# Reading the interface of a minibinder for a tail assembly chaperone

The starting design is an 83-residue, three-helix minibinder set against a tail assembly chaperone.

Target sequence: MNPIDEQTLDGYDFDNFDEDKAIGALRDKLSVKYIILSDSKTFVARFPDGKVVKVPLLFSVQEVEKLSSLEEQGAVAQLRELLDALCDDEETARQILAHSFAEVQDFATKYFRVVEKMSGASLPE

Starting design: SIPERELLRRAFEGKRRFEREYERRFGGGDPSEEEIERLFREERDRLLRENAAELDEPERKFVALLYNAAVAVVIMSILLAAN

Predicted starting complex, target first:
Amino acid sequence: MNPIDEQTLDGYDFDNFDEDKAIGALRDKLSVKYIILSDSKTFVARFPDGKVVKVPLLFSVQEVEKLSSLEEQGAVAQLRELLDALCDDEETARQILAHSFAEVQDFATKYFRVVEKMSGASLPE
Amino acid sequence: SIPERELLRRAFEGKRRFEREYERRFGGGDPSEEEIERLFREERDRLLRENAAELDEPERKFVALLYNAAVAVVIMSILLAAN
């Protein structure tokens, strides 16, 4: 191994950088963790900054029927309105959407996967 | 009336079909946002046509809105993976 003549101040080792390990550690740090409270049918998520949010897993036609058409809105706006309706407040969606795009995407993917499993739809393997 | 669980199931079957059609049509390619949007609308319209005889207006709205939200999340995932 040839050391770099210009020593990095923070001890970076460009010659032996393990990209897969570093990316894996970063993904884990940016990962949204969750639990499901079966009795109340609630999805409880913890974001990497420690923020905890609670989102219901129950949908009703009446709650969704009150929503305006979302077809001309972007994905984030659609998610916002759905969360506002489900949580019966605007604070929960605001807290979720205050996080990075990657963290919001990770949350939403996990939430809808749980809802999908609860609906009985088949999942690809 | 149709139970909400069944309406959810139909919306998510539409989402899963969007995912399969995305892979079939674009499979590792780099489709434009317009191409992705067209597939999104085509699969939504197909889902609603397939269910037209069984669903009243509120039920159709429920299925469409859940499909829209679920597929929006899939599109977010696709766009993140493209970078």

Helices 1 and 3 of the binder form most of the interface. On helix 1, L8 and F12 share a hydrophobic patch made of target F59, F112 and V115, while K15 forms a salt bridge with target E116. Helix 3 runs from F62 and L65, both against target V64, to M76 and L80, both against target F101. Helix 2 contributes a salt bridge from R44 to target E71.

All structures and binding effects described here come from computer prediction rather than laboratory measurement. Each trial changes the running best, initially the starting design, and is compared with it. Mutations always refer to the binder.

## Trial 1

Problem: How does E4R+R41K, in helices 1 and 2, compare with the starting design?

Solution: The pair ranks lower. E4 rests against target S60, whereas the longer, positive arginine only grazes target L58 and F59. Position 41 gains a salt bridge to target E72, but binder R44 loses its own to target E71. The new charge pair may simply replace the old one, and neither mutation can be blamed alone.

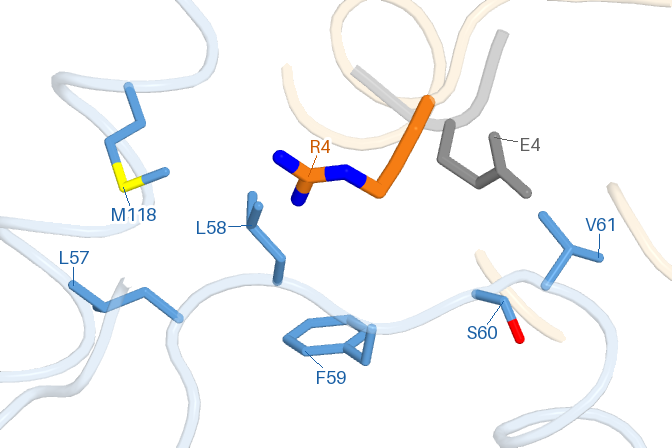
E4R near target L58, F59 and S60, with the old side chain gray, the new one orange and target residues blue. The close-ups each come from a single predicted structure, whose polar contacts are dashed; some don't hold up in repeat predictions, and the text doesn't count them.

## Trial 2

Problem: What does F12L+P58E do in helices 1 and 3?

Solution: It is predicted to be strongly deleterious. Leucine keeps the contacts of F12 with target V115 and E116 but no longer reaches target F112, and binder L8 loses target V115. Replacing P58 with glutamate puts a negative charge beside target E65. Both poorer packing and charge repulsion are plausible causes.

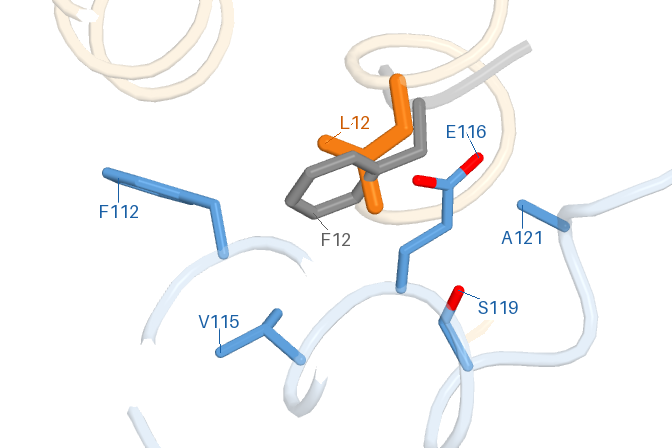
F12L beside target F112, V115 and E116.

## Trial 3

Problem: How does the design fare with R5N+F12N, both in helix 1?

Solution: It ranks far lower, and no reliable bound arrangement emerges. In the running best, R5 hydrogen-bonds to the backbone of target M118, and F12 covers target F112 and V115. A small, polar asparagine is probably a poor substitute for that ring, although the pair does not isolate its effect.

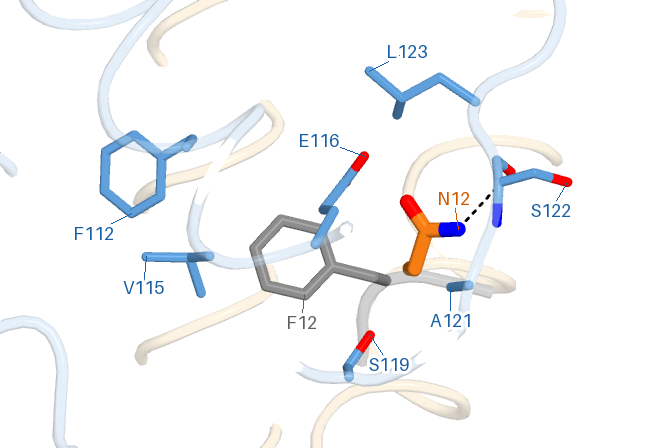
F12N near target F112, V115 and E116.

## Trial 4

Problem: What follows from reversing a charge in helix 2 with D45R?

Solution: The mutation is predicted to be neutral. Neither side chain makes lasting contact with the target, which likely explains the tolerance. Binder R16 loses touch with target P124 at no apparent cost. The running best is unchanged.

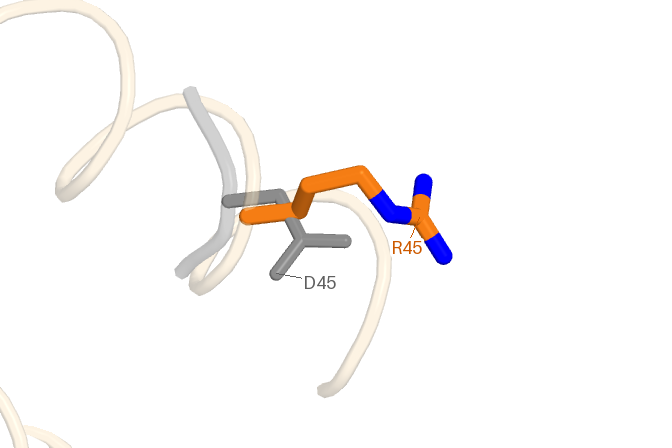
D45R, with no target residue close enough to draw.

## Trial 5

Problem: What happens when P31A replaces a proline in a binder loop?

Solution: The design ranks about the same, and the mutation is not kept. Proline restricts the backbone more than alanine does, but neither residue engages the target here.

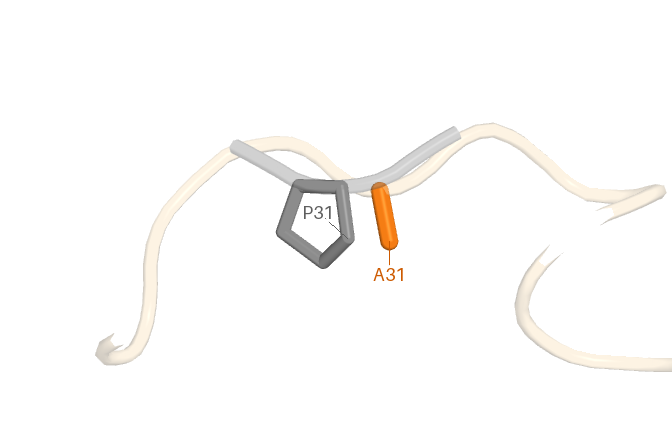
P31A, with no target residue within drawing range.

## Trial 6

Problem: How does F62K+L65W, in helix 3, affect the design?

Solution: It is predicted to weaken binding. Lysine keeps the contacts of F62 with target V61 and V64 but gives up F59 and S60. At position 65, tryptophan retains target V64 and L67, leaves L70, and reaches F59, L82 and A85. That wider reach may not compensate for putting a charge into a hydrophobic site, or the bulk may itself be a burden.

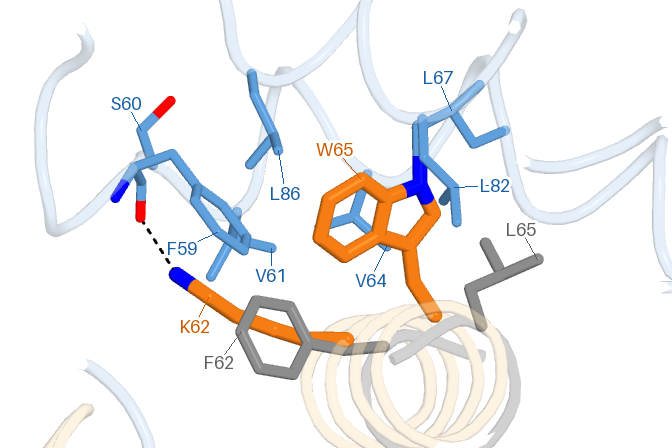
L65W and F62K among target F59, V61, V64, L67 and L82.

## Trial 7

Problem: What is the effect of E4H, early in helix 1?

Solution: This mutation is predicted to be harmful. Histidine leaves target S60 to lie against L58 and F59, hydrogen-bonding to the F59 backbone. Meanwhile, binder L8 loses target F59, and binder K61 loses its hydrogen bond to the backbone of target L67. The new bond seems to come at the expense of existing contacts.

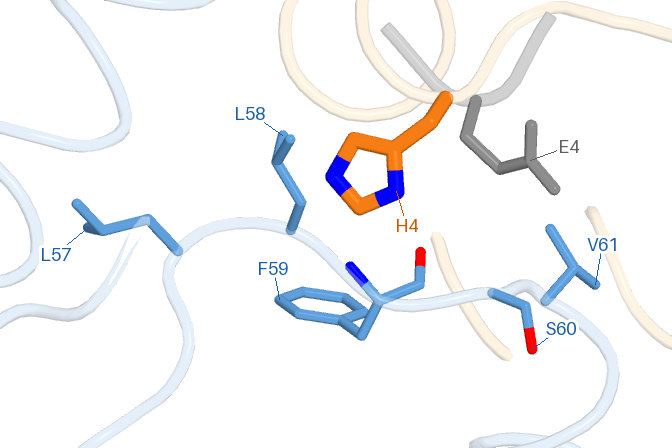
E4H beside target L58, F59 and S60.

## Trial 8

Problem: How does R5Q, which removes a charge from helix 1, compare?

Solution: It is predicted to be harmless, with no clear gain, so R5 stays. Like arginine, glutamine touches target S119 and hydrogen-bonds to the backbone of target M118, and it adds a bond to the S119 backbone. A positive charge appears unnecessary here.

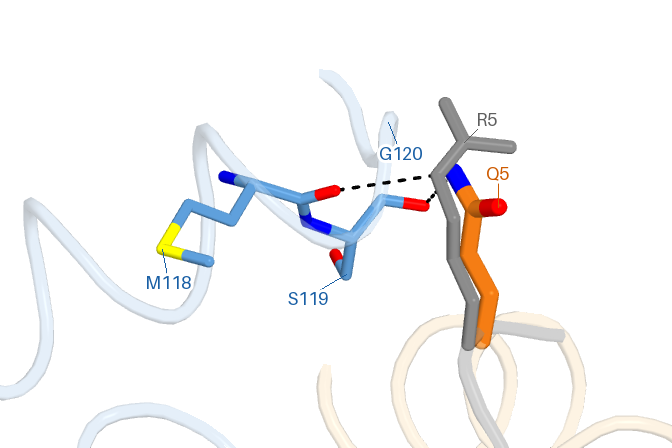
R5Q next to target M118 and S119.

## Trial 9

Problem: What does L80I do near the end of helix 3?

Solution: The ranking is essentially unchanged. Isoleucine branches closer to the backbone and trades target A102 for Q105, but it still rests on target F101. Keeping that hydrophobic contact may be enough. The running best retains L80.

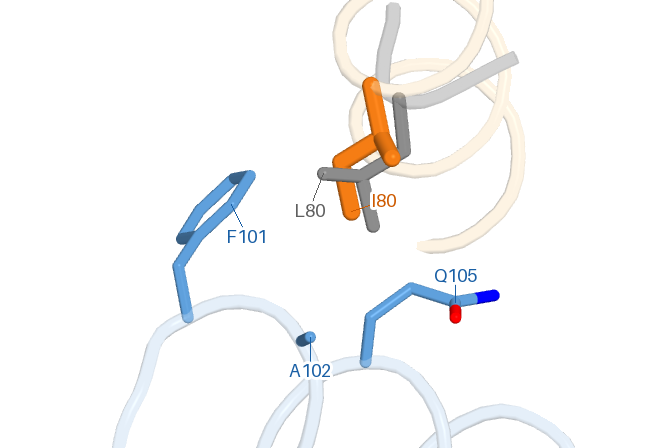
L80I with target F101, A102 and Q105.

## Trial 10

Problem: What is the result of E4I+F12Y in helix 1?

Solution: The pair is predicted to weaken binding greatly, and the binder has no dependable placement. Isoleucine removes the polar group beside target S60, while tyrosine adds a hydroxyl to the ring that lies on target F112 and V115. Burying a hydroxyl without a partner can be costly, but either mutation could be responsible.

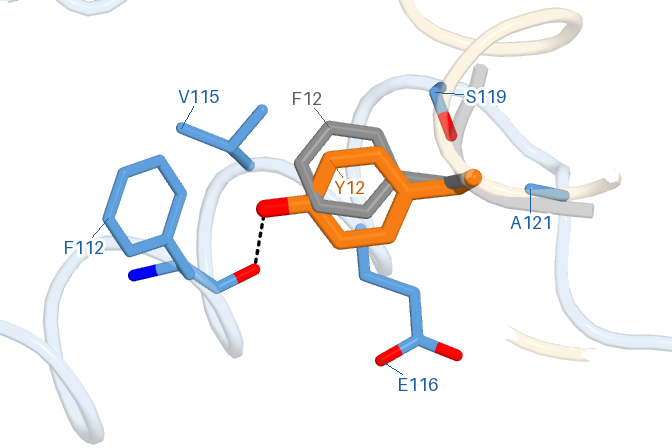
F12Y near target F112, V115 and E116.

## Trial 11

Problem: How does I2D+F40M, in the binder's opening loop and helix 2, fare?

Solution: It ranks higher and becomes the running best. Position 2 has no stable target contact before or after. F40 has none either, and the flexible methionine only brushes target Q78. These contacts do not explain the gain, and neither mutation can take sole credit.

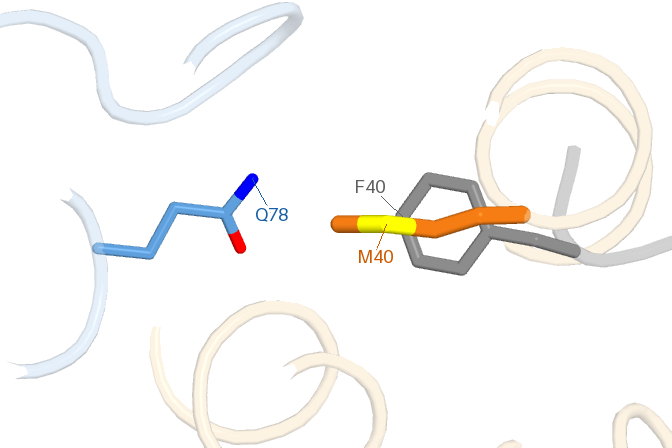
F40M near target Q78.

## Trial 12

Problem: With I2D+F40M in place, what does L66F do in helix 3?

Solution: The mutation is predicted to be beneficial and is carried forward. Leucine touches only target F59, whereas phenylalanine also reaches target L82 and L86. The larger ring probably fills hydrophobic space that leucine leaves open. Elsewhere, binder E4 gains packing and a backbone hydrogen bond with target V61, and binder M40 settles against target Q78.

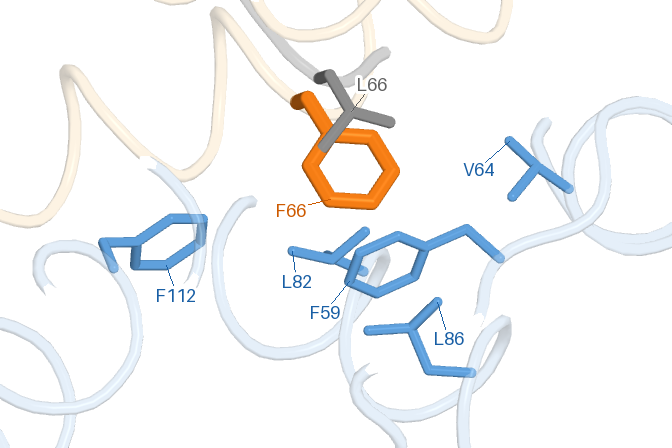
L66F among target F59, L82 and L86.

## Trial 13

Problem: How does K61Q+A70Y, in helix 3, compare with the running best?

Solution: It is predicted to be deleterious. K61 lies against target E65 and L70, but the uncharged glutamine scarcely reaches E65. Tyrosine at position 70 touches target F112, as alanine does, yet binder F12 loses target F112 and V115, and binder K15 loses its salt bridge to target E116. The added bulk may displace helix 1, though the effects of the two mutations cannot be separated.

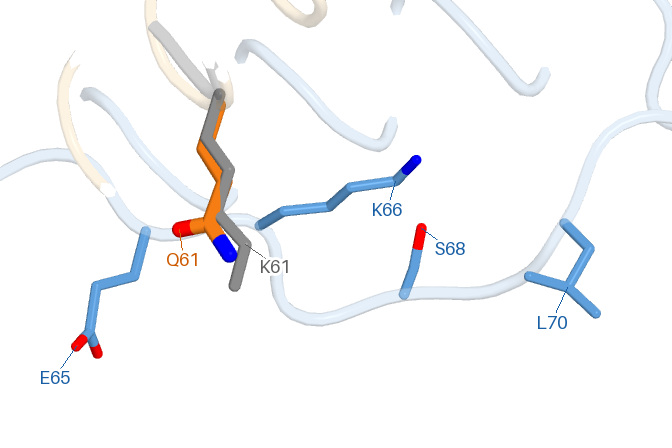
K61Q near target E65 and L70.

## Trial 14

Problem: What comes of F62S+N68L, also in helix 3?

Solution: This design ranks lower. The small serine only skims target F59, V61 and V64, where F62 packs well, and binder E4 loses its hold on target S60 and V61. Leucine at position 68 touches target Q78 just as asparagine does. Losing the ring is the likelier cause, although it is not tested alone.

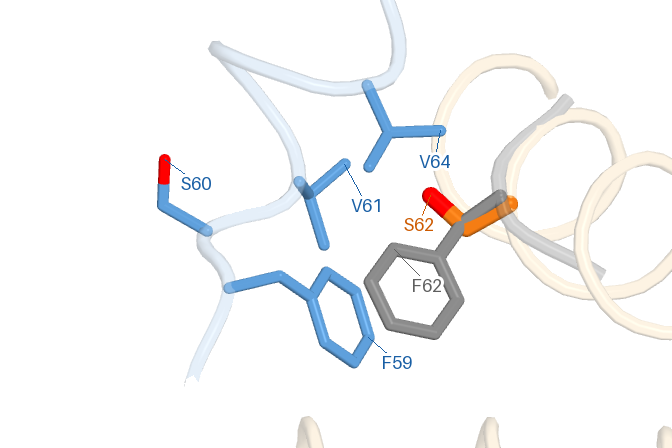
F62S beside target F59, S60, V61 and V64.

## Trial 15

Problem: What does L65W do on its own in the running best?

Solution: It is predicted to be very harmful. Tryptophan keeps target V64, L70 and L82 but exchanges S68 and E81 for L67 and Q78. Binder M40 and N68 both lose target Q78, and binder K61 leaves target L70 while gaining hydrogen bonds to the target backbone. The large ring seems to crowd its neighbours, which could also contribute to the result in trial 6.

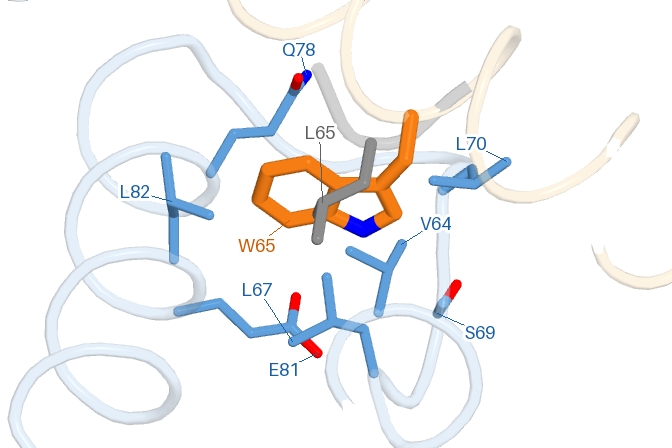
L65W among target V64, L67, L70, Q78 and L82.

## Trial 16

Problem: What happens when R5Y+R9F replaces two arginines in helix 1?

Solution: The predicted effect is neutral, and the pair is not kept. Tyrosine retains target S119, adds F59 and M118, and hydrogen-bonds to the L57 backbone. Phenylalanine lies on target G120 and A121 but lacks the hydrogen bond that R9 makes to the S119 backbone. Binder L8 also loses target S119, and binder M40 loses target Q78, so gains and losses may cancel.

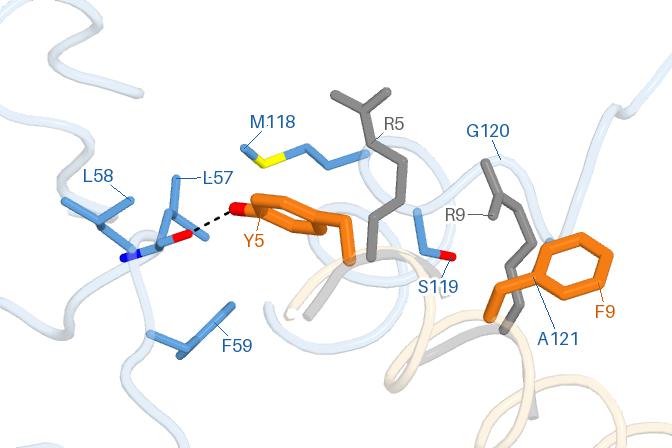
R5Y and R9F near target L57, F59, M118, S119, G120 and A121.

## Trial 17

Problem: How does F62V+A69F, in helix 3, change the ranking?

Solution: The design ranks much lower, with no trustworthy model of the complex. Valine removes the ring that spans target F59, S60, V61 and V64. A69 sits against target L82 and F112, where phenylalanine may not fit. A gap at one site, a clash at the other, or both could explain the result.

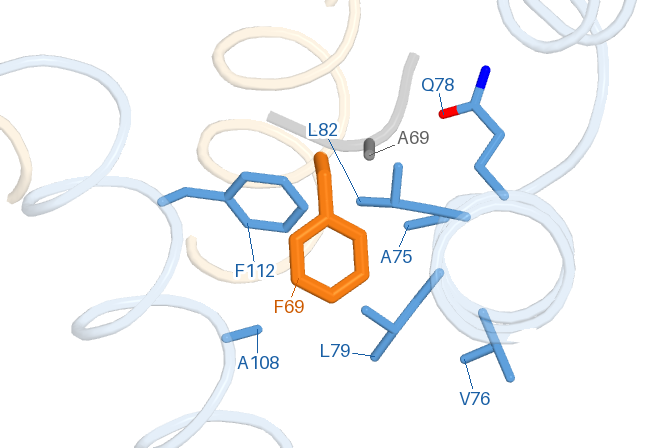
A69F near target L79, L82, A108 and F112.

## Trial 18

Problem: What is the effect of E4F+R5H in helix 1?

Solution: Binding is predicted to weaken. Phenylalanine lies on target L58 and F59, giving up the contacts of E4 with S60 and V61, including the backbone hydrogen bond. Histidine at position 5 still touches target S119. As with E4H, binder L8 loses target F59, suggesting that a ring at position 4 competes for that surface, though R5H may contribute.

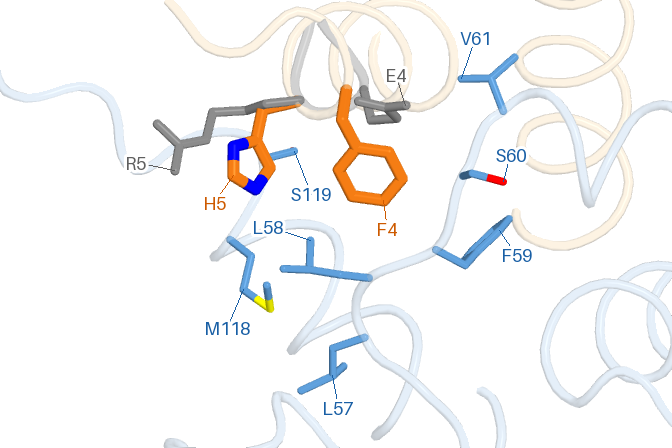
E4F and R5H near target L58, F59, S60, V61 and S119.

## Trial 19

Problem: How does L8N+R41K, in helices 1 and 2, fare?

Solution: It is predicted to be severely deleterious, leaving the binder's position uncertain. In the running best, L8 nestles against target F59, V115 and S119, and R41 hydrogen-bonds to target Q73. A polar asparagine in the hydrophobic patch is the more plausible cause, but R41K is never tested alone.

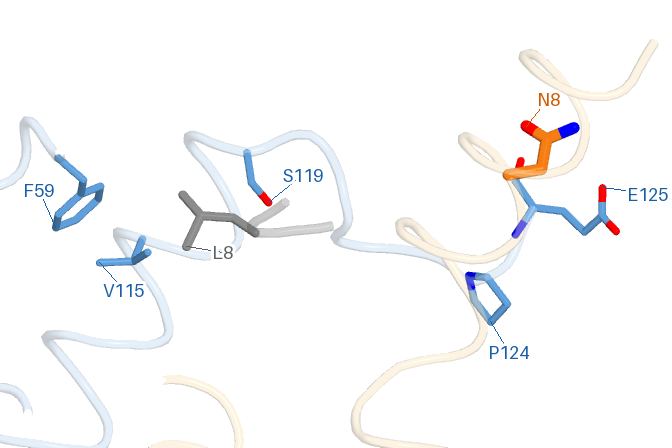
L8N laid onto the earlier design's pose, near target F59, V115 and S119.

## The overall best design

The overall best carries I2D+F40M+L66F. It ranks far higher than the starting design, and its interface is predicted with confidence.

Final design: SDPERELLRRAFEGKRRFEREYERRFGGGDPSEEEIERLMREERDRLLRENAAELDEPERKFVALFYNAAVAVVIMSILLAAN

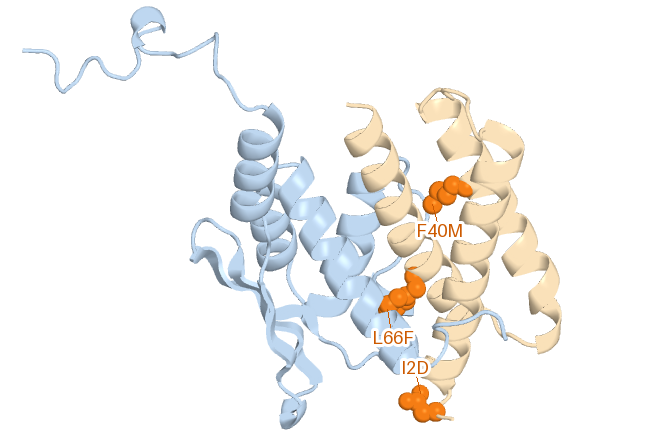
The whole final complex, with the target pale blue, the binder pale orange and side chains that differ from the start as orange spheres.

## What this target wants from a binder

The predictions favor a hydrophobic core shared by binder helices 1 and 3. Leucine at 8 and phenylalanine at 12 cover target F59, F112 and V115, and phenylalanine at 62 covers target F59 through V61, along with V64. Every variant replacing one of these ranks lower, though always with a second mutation present. The clearest single gain is phenylalanine at 66, which reaches target L82 and L86.

Size needs to match the site. Leucine is favored over tryptophan at binder position 65, and paired mutations tentatively favor alanine at 69 and 70, next to target F112. Further along helix 3, either leucine or isoleucine at 80 suits target F101.

Around this core, the predictions favor glutamate at binder position 4, by target S60 and V61. The best design also keeps binder K15 and R16 paired with target E116, and binder K61 beside target E65. Position 5 tolerates glutamine, and the changes tried at 31 and 45 make little difference. D2 and M40 are favored together, for reasons the contacts leave unclear.

The predictions argue against small or polar replacements in the core, rings at binder position 4, excess bulk at 65 and, less certainly, a negative charge facing target E65. A new contact is a poor guide on its own, because it can displace one the binder already has.